Designing a nanobody against a mycobacterial DUF732 protein

The starting design was a 119-residue nanobody (VHH) with no reliably defined position on its target, a DUF732 domain-containing protein from Mycobacteriaceae. Every complex described here was modelled, and every outcome was predicted from those models rather than measured.

Target sequence: MRALTAVLATFLTSVLLAAPTAADPDTDFTNELHTYGIYGQPDYHAWIAKTTCERLHRGIDKDVYASATFVGRNLTHDTTTGQAWQFLAAALGTYCSDQLVRFDAATQ

Starting nanobody: QVQLQESGGGLVQPGGSLRLSCAASGFTLDTFTIYWVRQAPEKGLEWVSTISGLGNNKYYKDSVKGRFTVSRDNAKNTLYLQMNSLKPEDAAQYYCARLGVYGFSDHYRGQGTQVTVSS

This is the structural model for those sequences.
């Protein structure tokens, strides 16, 4: 009786510690946007972010100003400039972090 | 005025550890995504790690996953990069960087801190 109770408590603890937090980048992105006060349809936000990564990869956006314009154009009209840039950083950080160095290249 | 200052670099043997610090002034870390980049001699800038404004989401370059941990201390307004199991290919100048609210005019990067890995 006592050993079964201890085993159940151990299993619950192990399950909680093993839960994958990095397996769903769309959920991670949505949660980060909420910390900036950016709300909306998660699939649409993920589409903006993934499309921004593709535009940078394909050379459609020649710099991060072009990317910020694309992002701002696709968010609601009450989105602040700060929120648009926070969205862009989070999008690149989540879906194409290798592109974050473009900000450093543009600080000239 | 916004500033970032990296510290904690040094010389370490392969398999050793270092903790880098990124001290922020002029802004509160909890409002911005911060990222670590590095540059080895004769190489371009390479992204290493990203942490969200509240620290809820952390991302790593594949080659450093399991070895590096990014964290922050809000009371000290300071970000940390704990680097374990260091390899010669990790030797570089390390920078922390913040994307600004108004684009490039407030995009900031510190002066960097040197990490050297040699036997």
């Amino acid at each position: 009786m006592r050993a079964l109770t201890a085993v159940l408590a151990t299993f619950l603890t192990s399950v909680l510690l093993a839960a994958p937090t990095a397996a769903d980048p769309d959920t991670d992105f949505t949660n980060e946007l909420h910390t900036y006060g950016i709300y909306g349809q998660p699939d649409y936000h993920a589409w903006i972010a993934k499309t921004t990564c593709e535009r940078l990869h394909r050379g459609i956006d020649k710099d991060v100003y072009a990317s910020a314009t694309f992002v701002g154009r696709n968010l609601t009209h009450d989105t602040t400039t700060g929120q648009a840039w926070q969205f862009l950083a989070a999008a690149l950080g989540t879906y194409c972090s290798d592109q974050l160095v473009r900000f450093d290249a543009a600080t000239q | 005025q916004v500033q970032l200052q990296e510290s904690g670099g040094g010389l370490v043997q392969p398999g050793g550890s270092l903790r880098l610090s990124c001290a922020a002034s002029g802004f509160t870390l909890d409002t911005f995504t911060i990222y670590w980049v590095r540059q080895a001699p004769e190489k371009g800038l390479e992204w290493v790690s990203t942490i969200s404004g509240l620290g809820n989401n952390k991302y790593y370059k594949d080659s450093v996953k399991g070895r590096f941990t990014v964290s922050r201390d809000n009371a000290k307004n300071t970000l940390y990069l704990q680097m374990n199991s260091l390899k010669p290919e990790d030797a570089a100048q390390y920078y922390c960087a913040r994307l600004g609210v108004y684009g490039f005019s407030d995009h900031y990067r510190g002066q960097g801190t040197q990490v050297t890995v040699s036997s």

Residues are numbered sequentially along each chain, without an antibody scheme. Each round made replacements in the best design so far, the incumbent, and was judged against it.

Round 1 made T33W/G53R in CDR1 and CDR2, where Thr33 and Gly53 had no assignable contacts. The modelled interaction got stronger, and the pair was kept. Trp33 lay against the target's Glu32, Ala90 and Gly93 and hydrogen-bonded to Glu32. Arg53 formed a salt bridge with that glutamate and hydrogen bonds to target Thr35 and Tyr36. A broad ring over small helix residues and a complementary charge probably anchored the nanobody, though their contributions were not separated.

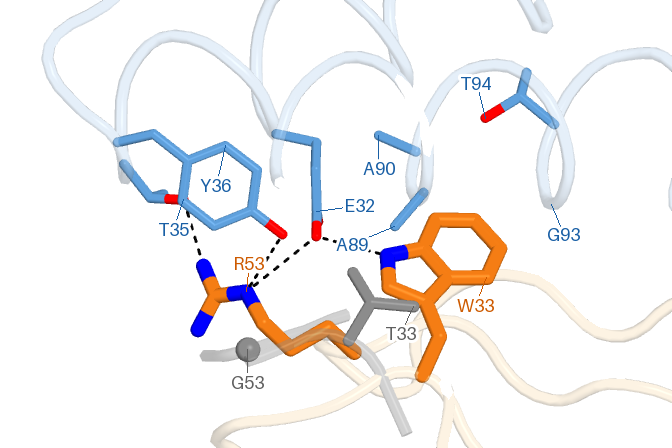
T33W/G53R, with old side chains in gray, new ones in orange, and target residues including Glu32, Tyr36 and Gly93 in blue. Dashes in these pictures mark polar contacts in a single prediction; the text counts only contacts that most of the models share.

Round 2 tried Y102S/H107L in CDR3. Tyr102 had rested on target Gly82, while His107 met target Phe103 and hydrogen-bonded to Asp104 and Thr107. The pair was predicted to weaken binding greatly and was dropped. The variant could not be placed reliably, leaving it unclear which lost side chain mattered.

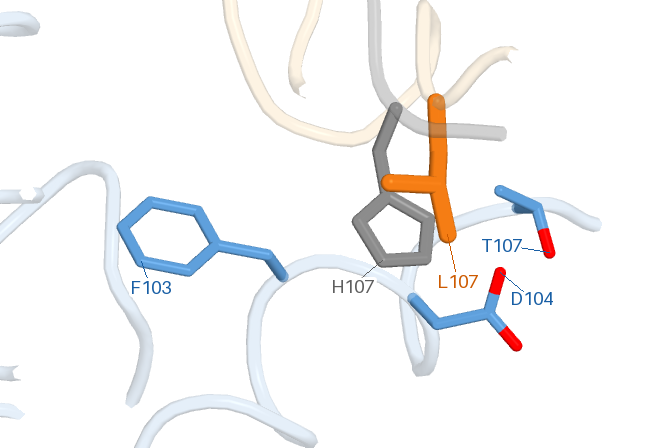
H107L beside target Phe103, Asp104 and Thr107.

Round 3 introduced S105P at a CDR3 serine that had no consistent contact with the target. It outperformed the incumbent by a wide margin in silico and was carried forward. Pro105 settled against target Trp85 and Phe103. Elsewhere, binder Leu45, Leu54 and Val101 gained contacts with target Val101, Asn31 and Trp85, respectively, while some contacts with target Leu100 and Asp104 lapsed. Proline's nonpolar ring suits aromatic surfaces, and its restricted backbone may also have steadied the loop.

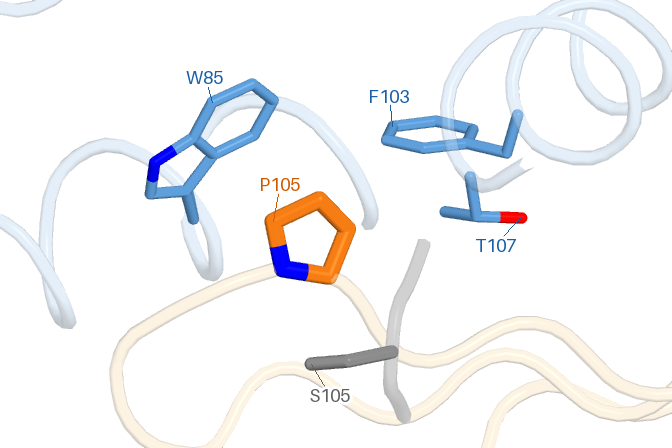
S105P near target Trp85, Phe103 and Thr107, with the old binder laid onto the new pose.

Round 4 enlarged two aromatic residues with Y35W/F104W. Tyr35 in CDR1 had leaned on target Leu100 and hydrogen-bonded to its backbone, and Phe104 in CDR3 had grazed target Trp85. The modelled interaction became much weaker, so the incumbent stayed. No dependable arrangement emerged, perhaps because one or both tryptophans were too bulky.

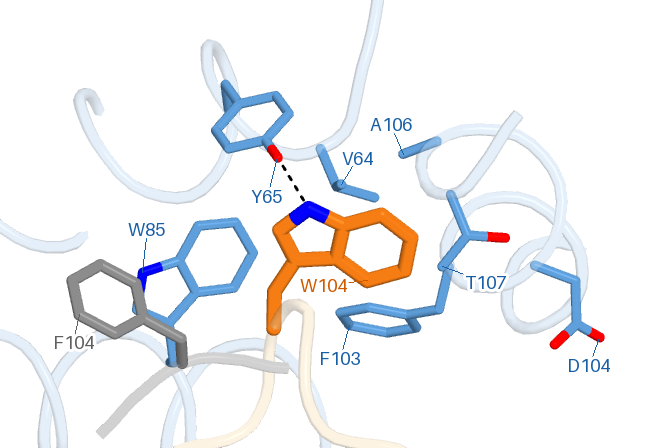
F104W among target residues including Val64, Tyr65, Trp85 and Phe103.

In round 5, Y59N/H107K replaced a CDR2 tyrosine that skimmed target Gly93, Thr94 and Ser97, and the histidine lying against target Phe103, Asp104 and Thr107. The combination was expected to hurt binding and was set aside. Asn59 hydrogen-bonded to the backbone of target Gly93. Lys107 stayed beside target Asp104 and Thr107 but lost the Phe103 contact and the hydrogen bond to Asp104. Those losses may have counted for more than placing a positive charge near the aspartate.

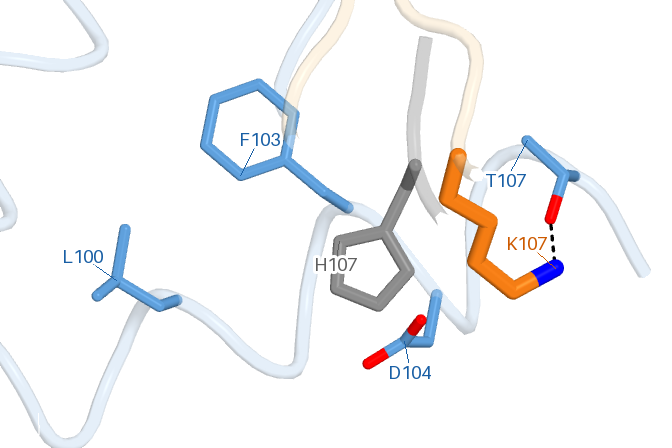
H107K with target Leu100, Phe103, Asp104 and Thr107.

Round 6 tested D106I at a CDR3 aspartate with no regular partner on the target. The variant underperformed in silico and was not kept. Ile106 only brushed target Thr107. Binder Pro105 reached target Tyr65, but the contacts that binder Leu45, Leu54 and Val101 had gained in round 3 disappeared. The isoleucine seems to have disturbed the fit while burying little of its own surface.

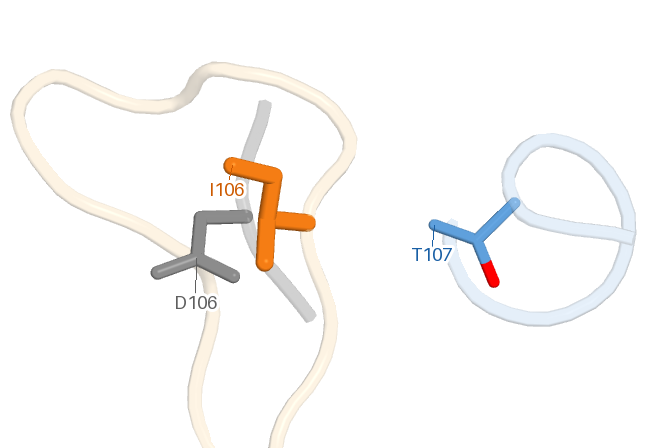
D106I next to target Thr107.

Round 7 combined Y35W/T50Y. Binder Tyr35 had held target Leu100, and Thr50 in CDR2 had made glancing contact with target Ser97 and Leu100. Predicted binding weakened sharply, and the pair was discarded. The nanobody's position became uncertain. Crowding near target Leu100 was a plausible cause, although Y35W was again accompanied by a second enlargement.

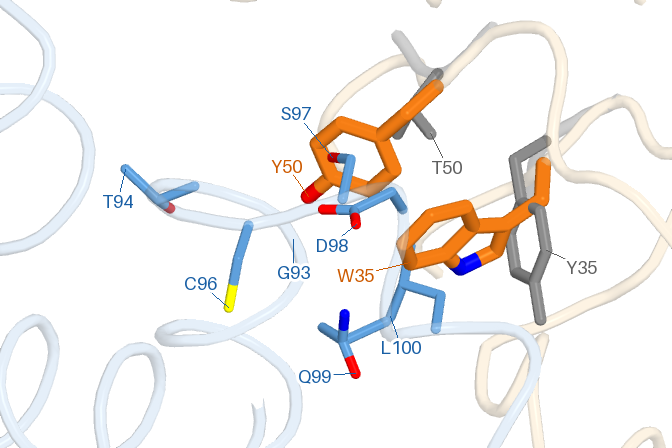
Y35W/T50Y near target Gly93, Ser97 and Leu100, with the variant laid onto the earlier design's pose.

Round 8 made Y35H/V101T, changing the same tyrosine along with Val101 in CDR3. The valine had touched target Trp85, Gln86 and Ala89, and its backbone had hydrogen-bonded to Gln86. This variant fell far short of the incumbent in silico and was dropped. It gave no trustworthy complex. Histidine may have been too short to reproduce the tyrosine's hydrogen bond, or threonine too polar for the valine's surroundings.

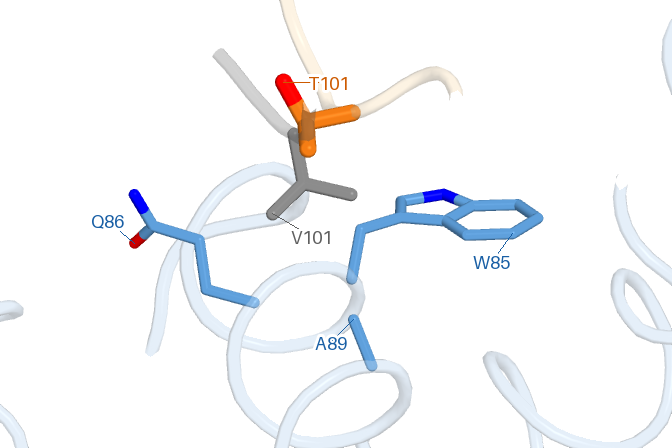
V101T beside target Trp85, Gln86 and Ala89.

Round 9 tried W33H/R53N. Trp33 had covered target Ala89, Ala90 and Gly93, Arg53 had bonded to target Thr35 and Tyr36, and both had engaged target Glu32. The replacements were expected to hurt binding severely, and neither was retained. The model no longer settled on a placement, consistent with losing a broad ring and a salt bridge at once.

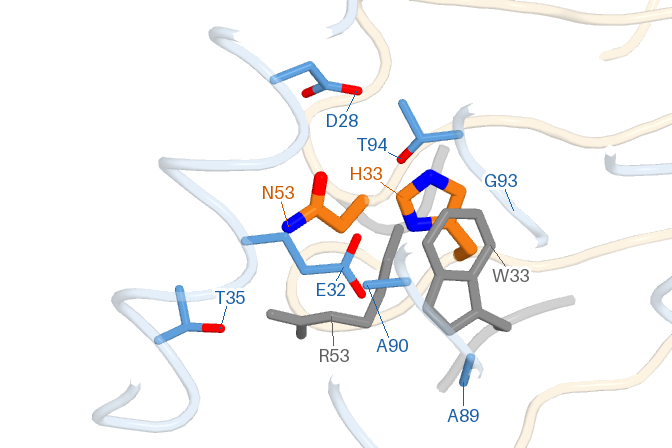
W33H/R53N with target residues including Asp28, Glu32, Thr35 and Ala90.

Round 10 changed the same two partners of target Glu32 with W33M/R53N. The modelled interaction was far weaker, and the incumbent stood. Met33 touched target Ala89 and Leu100, and Asn53 hydrogen-bonded to target Thr35, but neither engaged Glu32. Binder Asn56 also lost a hydrogen bond to target Asp28. The contacts gained elsewhere apparently could not make up for these polar interactions.

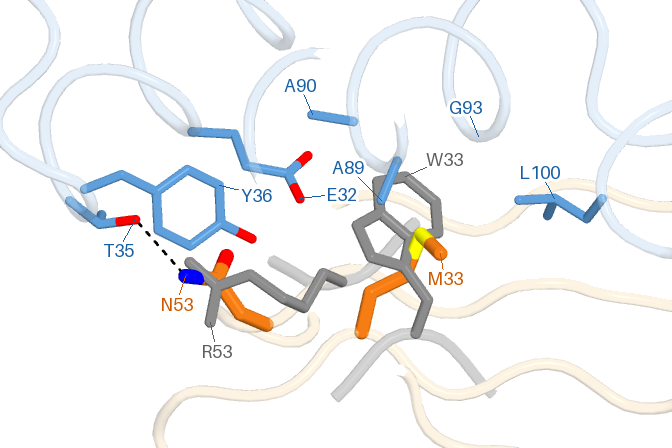
W33M/R53N with target residues including Glu32, Thr35, Ala89 and Leu100.

In round 11, R53A/L99Y removed the arginine paired with target Glu32 and enlarged Leu99, a CDR3 residue seated against target Ala89 and Phe103. The pair underperformed heavily in silico and was rejected. No clear binding geometry remained, so the missing charge and an oversized ring were both possible causes.

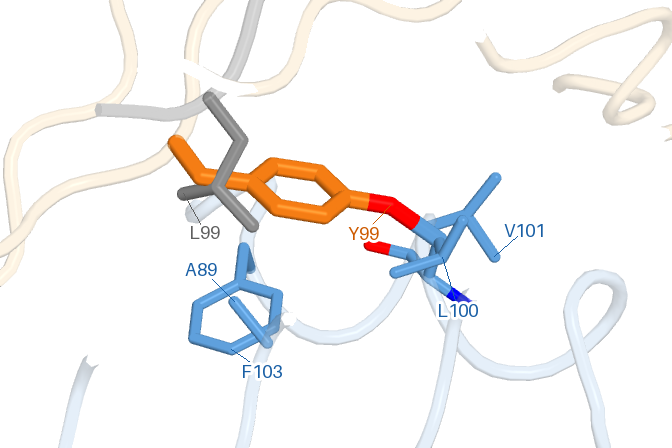
L99Y among target Ala89, Leu100, Val101 and Phe103.

Round 12 made V101P alone, at the binder valine that met target Trp85, Gln86 and Ala89. It was predicted to weaken binding, and valine stayed. Pro101 kept only a faint contact with target Gln86, and the backbone hydrogen bond was gone. Proline lacks an amide hydrogen and restricts loop shape, either of which could explain why it suited this position less than position 105.

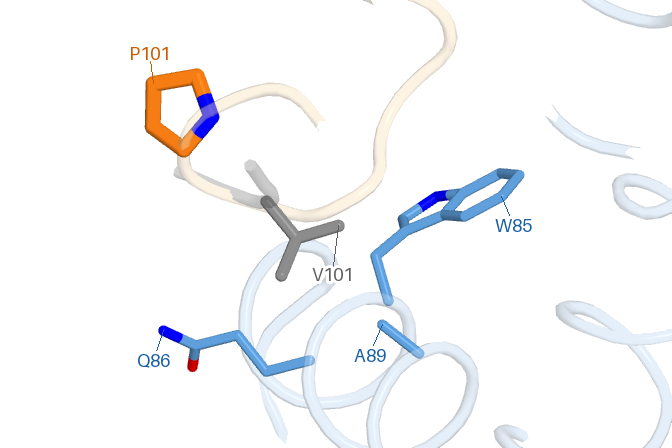
V101P beside target Trp85, Gln86 and Ala89.

Round 13 placed R53Y/Y59F in CDR2. Arg53 had bonded to target Glu32, Thr35 and Tyr36, whereas Tyr59 had scarcely reached target Gly93, Thr94 and Ser97. Computed binding was much weaker, and the incumbent was unchanged. The variant had no well-defined position. Tyrosine could not supply the salt bridge, which made position 53 the likelier cause, though it was not tested alone.

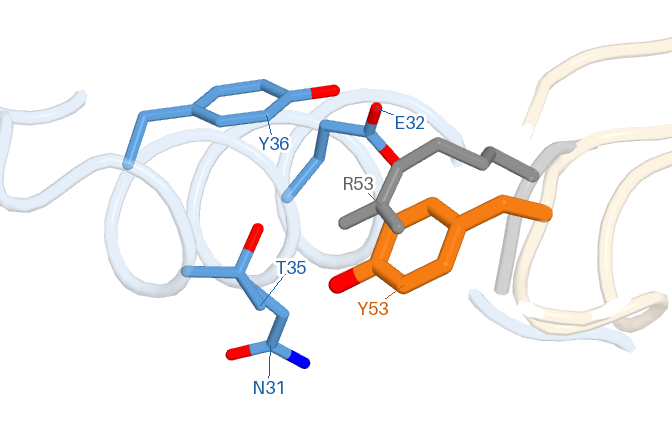
R53Y near target Asn31, Glu32, Thr35 and Tyr36, with the variant laid onto the earlier design's pose.

Round 14 tested W33E/G103Y, replacing the tryptophan bonded to target Glu32 and a CDR3 glycine that lightly touched target Thr81, Gly82 and Trp85. The modelled interaction weakened greatly, and both replacements were dropped. Contacts could not be assigned. Glu33 may have been repelled by the target's Glu32, and the loop may have lacked room for a tyrosine.

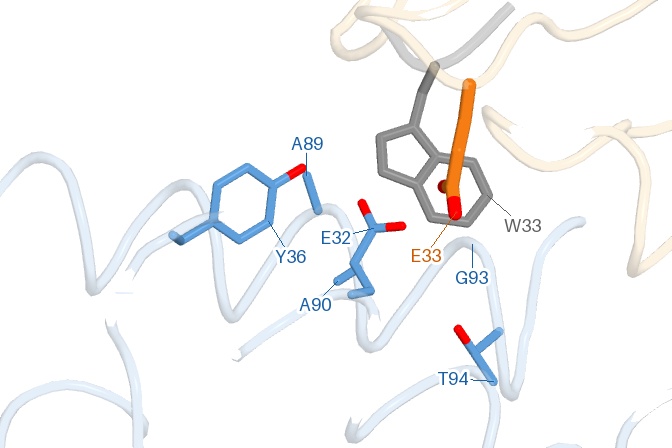
W33E near target Glu32, Tyr36, Ala90 and Gly93, with the variant laid onto the earlier design's pose.

Round 15 made N57S/H107L. Asn57 in CDR2 had grazed target Ala23 and Asp28, and His107 had contacted target Phe103, Asp104 and Thr107, hydrogen-bonding to the aspartate. The pair was predicted to strengthen binding and entered the incumbent. Ser57 hydrogen-bonded to target Asp28. Leu107 lay against target Phe103 and Asp104 and formed a backbone-to-backbone hydrogen bond with Phe103.

The rest of the interface adjusted too. Binder Trp33 traded its packing against target Glu32 and Ala90 for Asp28, and binder Leu99 reached target Leu100. Binder Tyr35 gained target Gly93 but lost its hydrogen bond to Leu100. Since H107L had also been part of round 2, the loss there may have come from Y102S, or the leucine may have needed Pro105 or Ser57 alongside it.

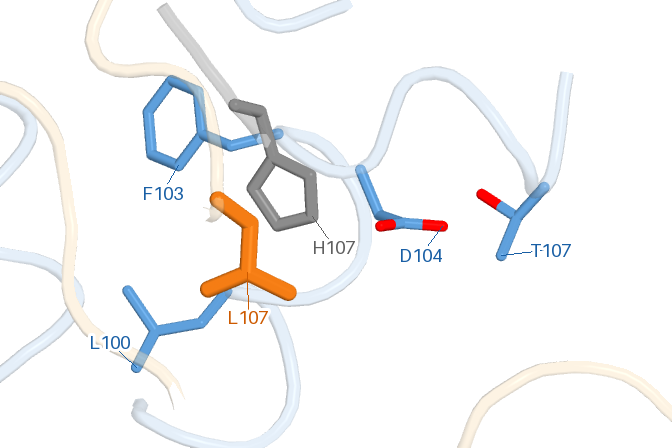
H107L with target Leu100, Phe103, Asp104 and Thr107.

Round 16 tried G103P/D106I in CDR3, where Gly103 and Asp106 had marginal contacts with target Trp85 and Phe103, respectively. The variant underperformed the new incumbent in silico and was set aside. The backbone of Pro103 hydrogen-bonded to target Tyr65, and Ile106 met target Ala105. However, binder Trp33 returned to its earlier contacts, and binder Val101 lost target Tyr36. The local gains may have cost the fit elsewhere.

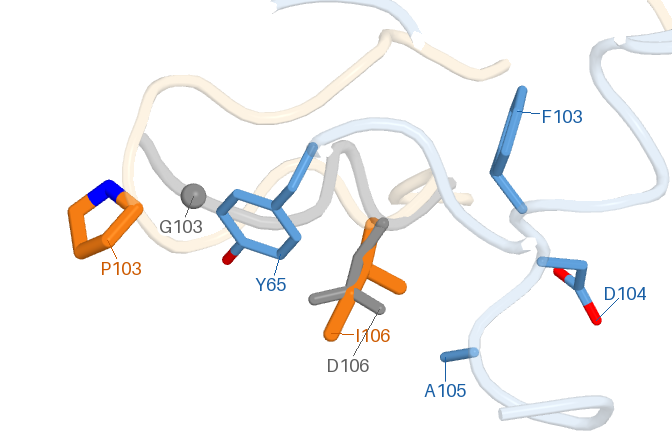
G103P/D106I near target Tyr65, Phe103, Asp104 and Ala105, with the old binder laid onto the new pose.

Round 17 introduced F104I/D106R. Binder Phe104 by then nestled among target Val64, Tyr65, Trp85 and Phe103, while Asp106 only skirted that target phenylalanine. Predicted binding was essentially unchanged, so the incumbent remained. Ile104 kept target Tyr65 and Trp85, and Arg106 stayed as peripheral as the aspartate. A smaller hydrophobic residue may have sufficed at position 104, unless the two replacements offset each other.

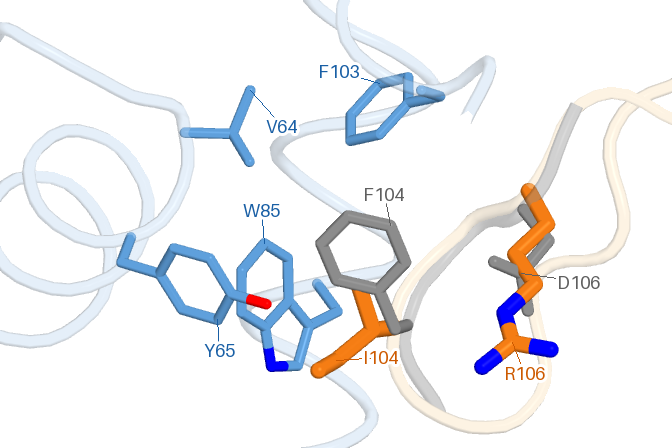
F104I/D106R with target Val64, Tyr65, Trp85 and Phe103.

Round 18 made L99V, shortening the CDR3 leucine that contacted target Ala89, Leu100 and Phe103. The modelled interaction got much weaker, and leucine was retained. Val99 still met target Ala89 and Phe103 but no longer reached Leu100. Binder Val101 lost target Tyr36 and its hydrogen bond to Gln86, and binder Phe104 lost target Val64. Leucine's extra reach probably both filled this hydrophobic site and positioned the rest of the loop.

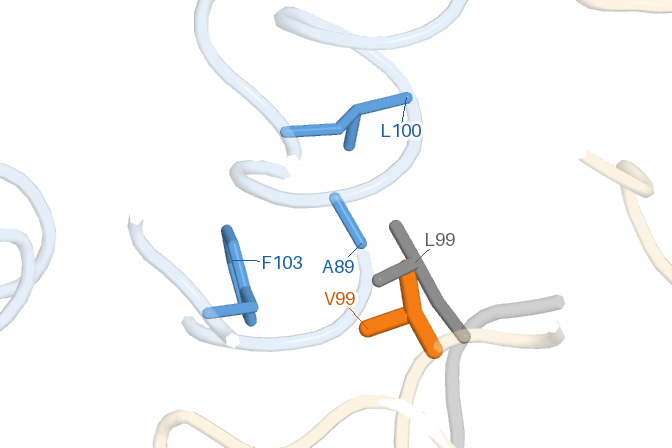
L99V among target Ala89, Leu100 and Phe103.

The best design overall came from round 15 and carried T33W/G53R/N57S/S105P/H107L. It far outperformed the starting nanobody in silico, and its interface was predicted with confidence.

Final nanobody: QVQLQESGGGLVQPGGSLRLSCAASGFTLDTFWIYWVRQAPEKGLEWVSTISRLGNSKYYKDSVKGRFTVSRDNAKNTLYLQMNSLKPEDAAQYYCARLGVYGFPDLYRGQGTQVTVSS

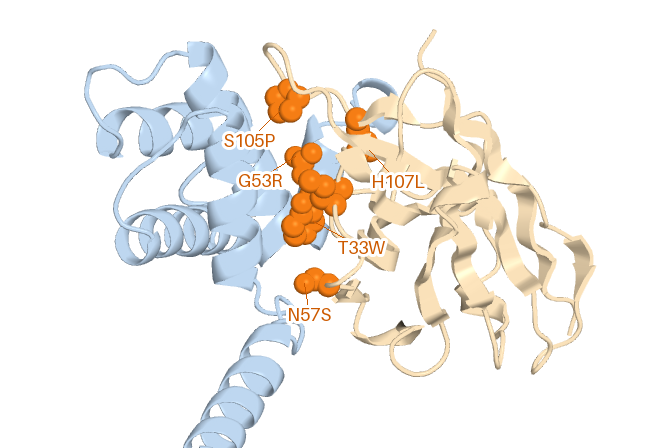
The whole final complex, with the target in pale blue, the binder in pale orange and the side chains that differ from the start as orange spheres.

The predictions favored a binder that covered the target's largely helical hydrophobic surface with closely fitted nonpolar side chains. In CDR3 this meant leucine at 99 against target Ala89, Leu100 and Phe103, and proline at 105 against target Trp85, Ala89 and Phe103. Valine at 101 touched target Tyr36 and offered a backbone hydrogen bond to Gln86. Single replacements supported all three choices. Paired replacements suggested a hydrophobic residue at 104, leucine at 107 beside target Phe103, and tyrosine at 35 over target Gly93 and Leu100.

Around that surface, the models favored partners for the target's acidic residues. Binder Trp33 gave a hydrogen bond and Arg53 a salt bridge to target Glu32, binder Ser57 bonded to target Asp28, and framework Arg109 paired with target Asp104. Framework Leu45 and Trp47 added contacts along the target's stretch from Ser97 to Asp104, though no framework residue was varied.

The predictions argued against shortening binder Leu99, placing proline at 101 or placing isoleucine at 106. Every variant that replaced binder Trp33, Tyr35, Arg53 or Tyr102 was also expected to bind much more weakly, although each carried a second replacement. A new local contact was generally not favored when it came at the expense of established ones.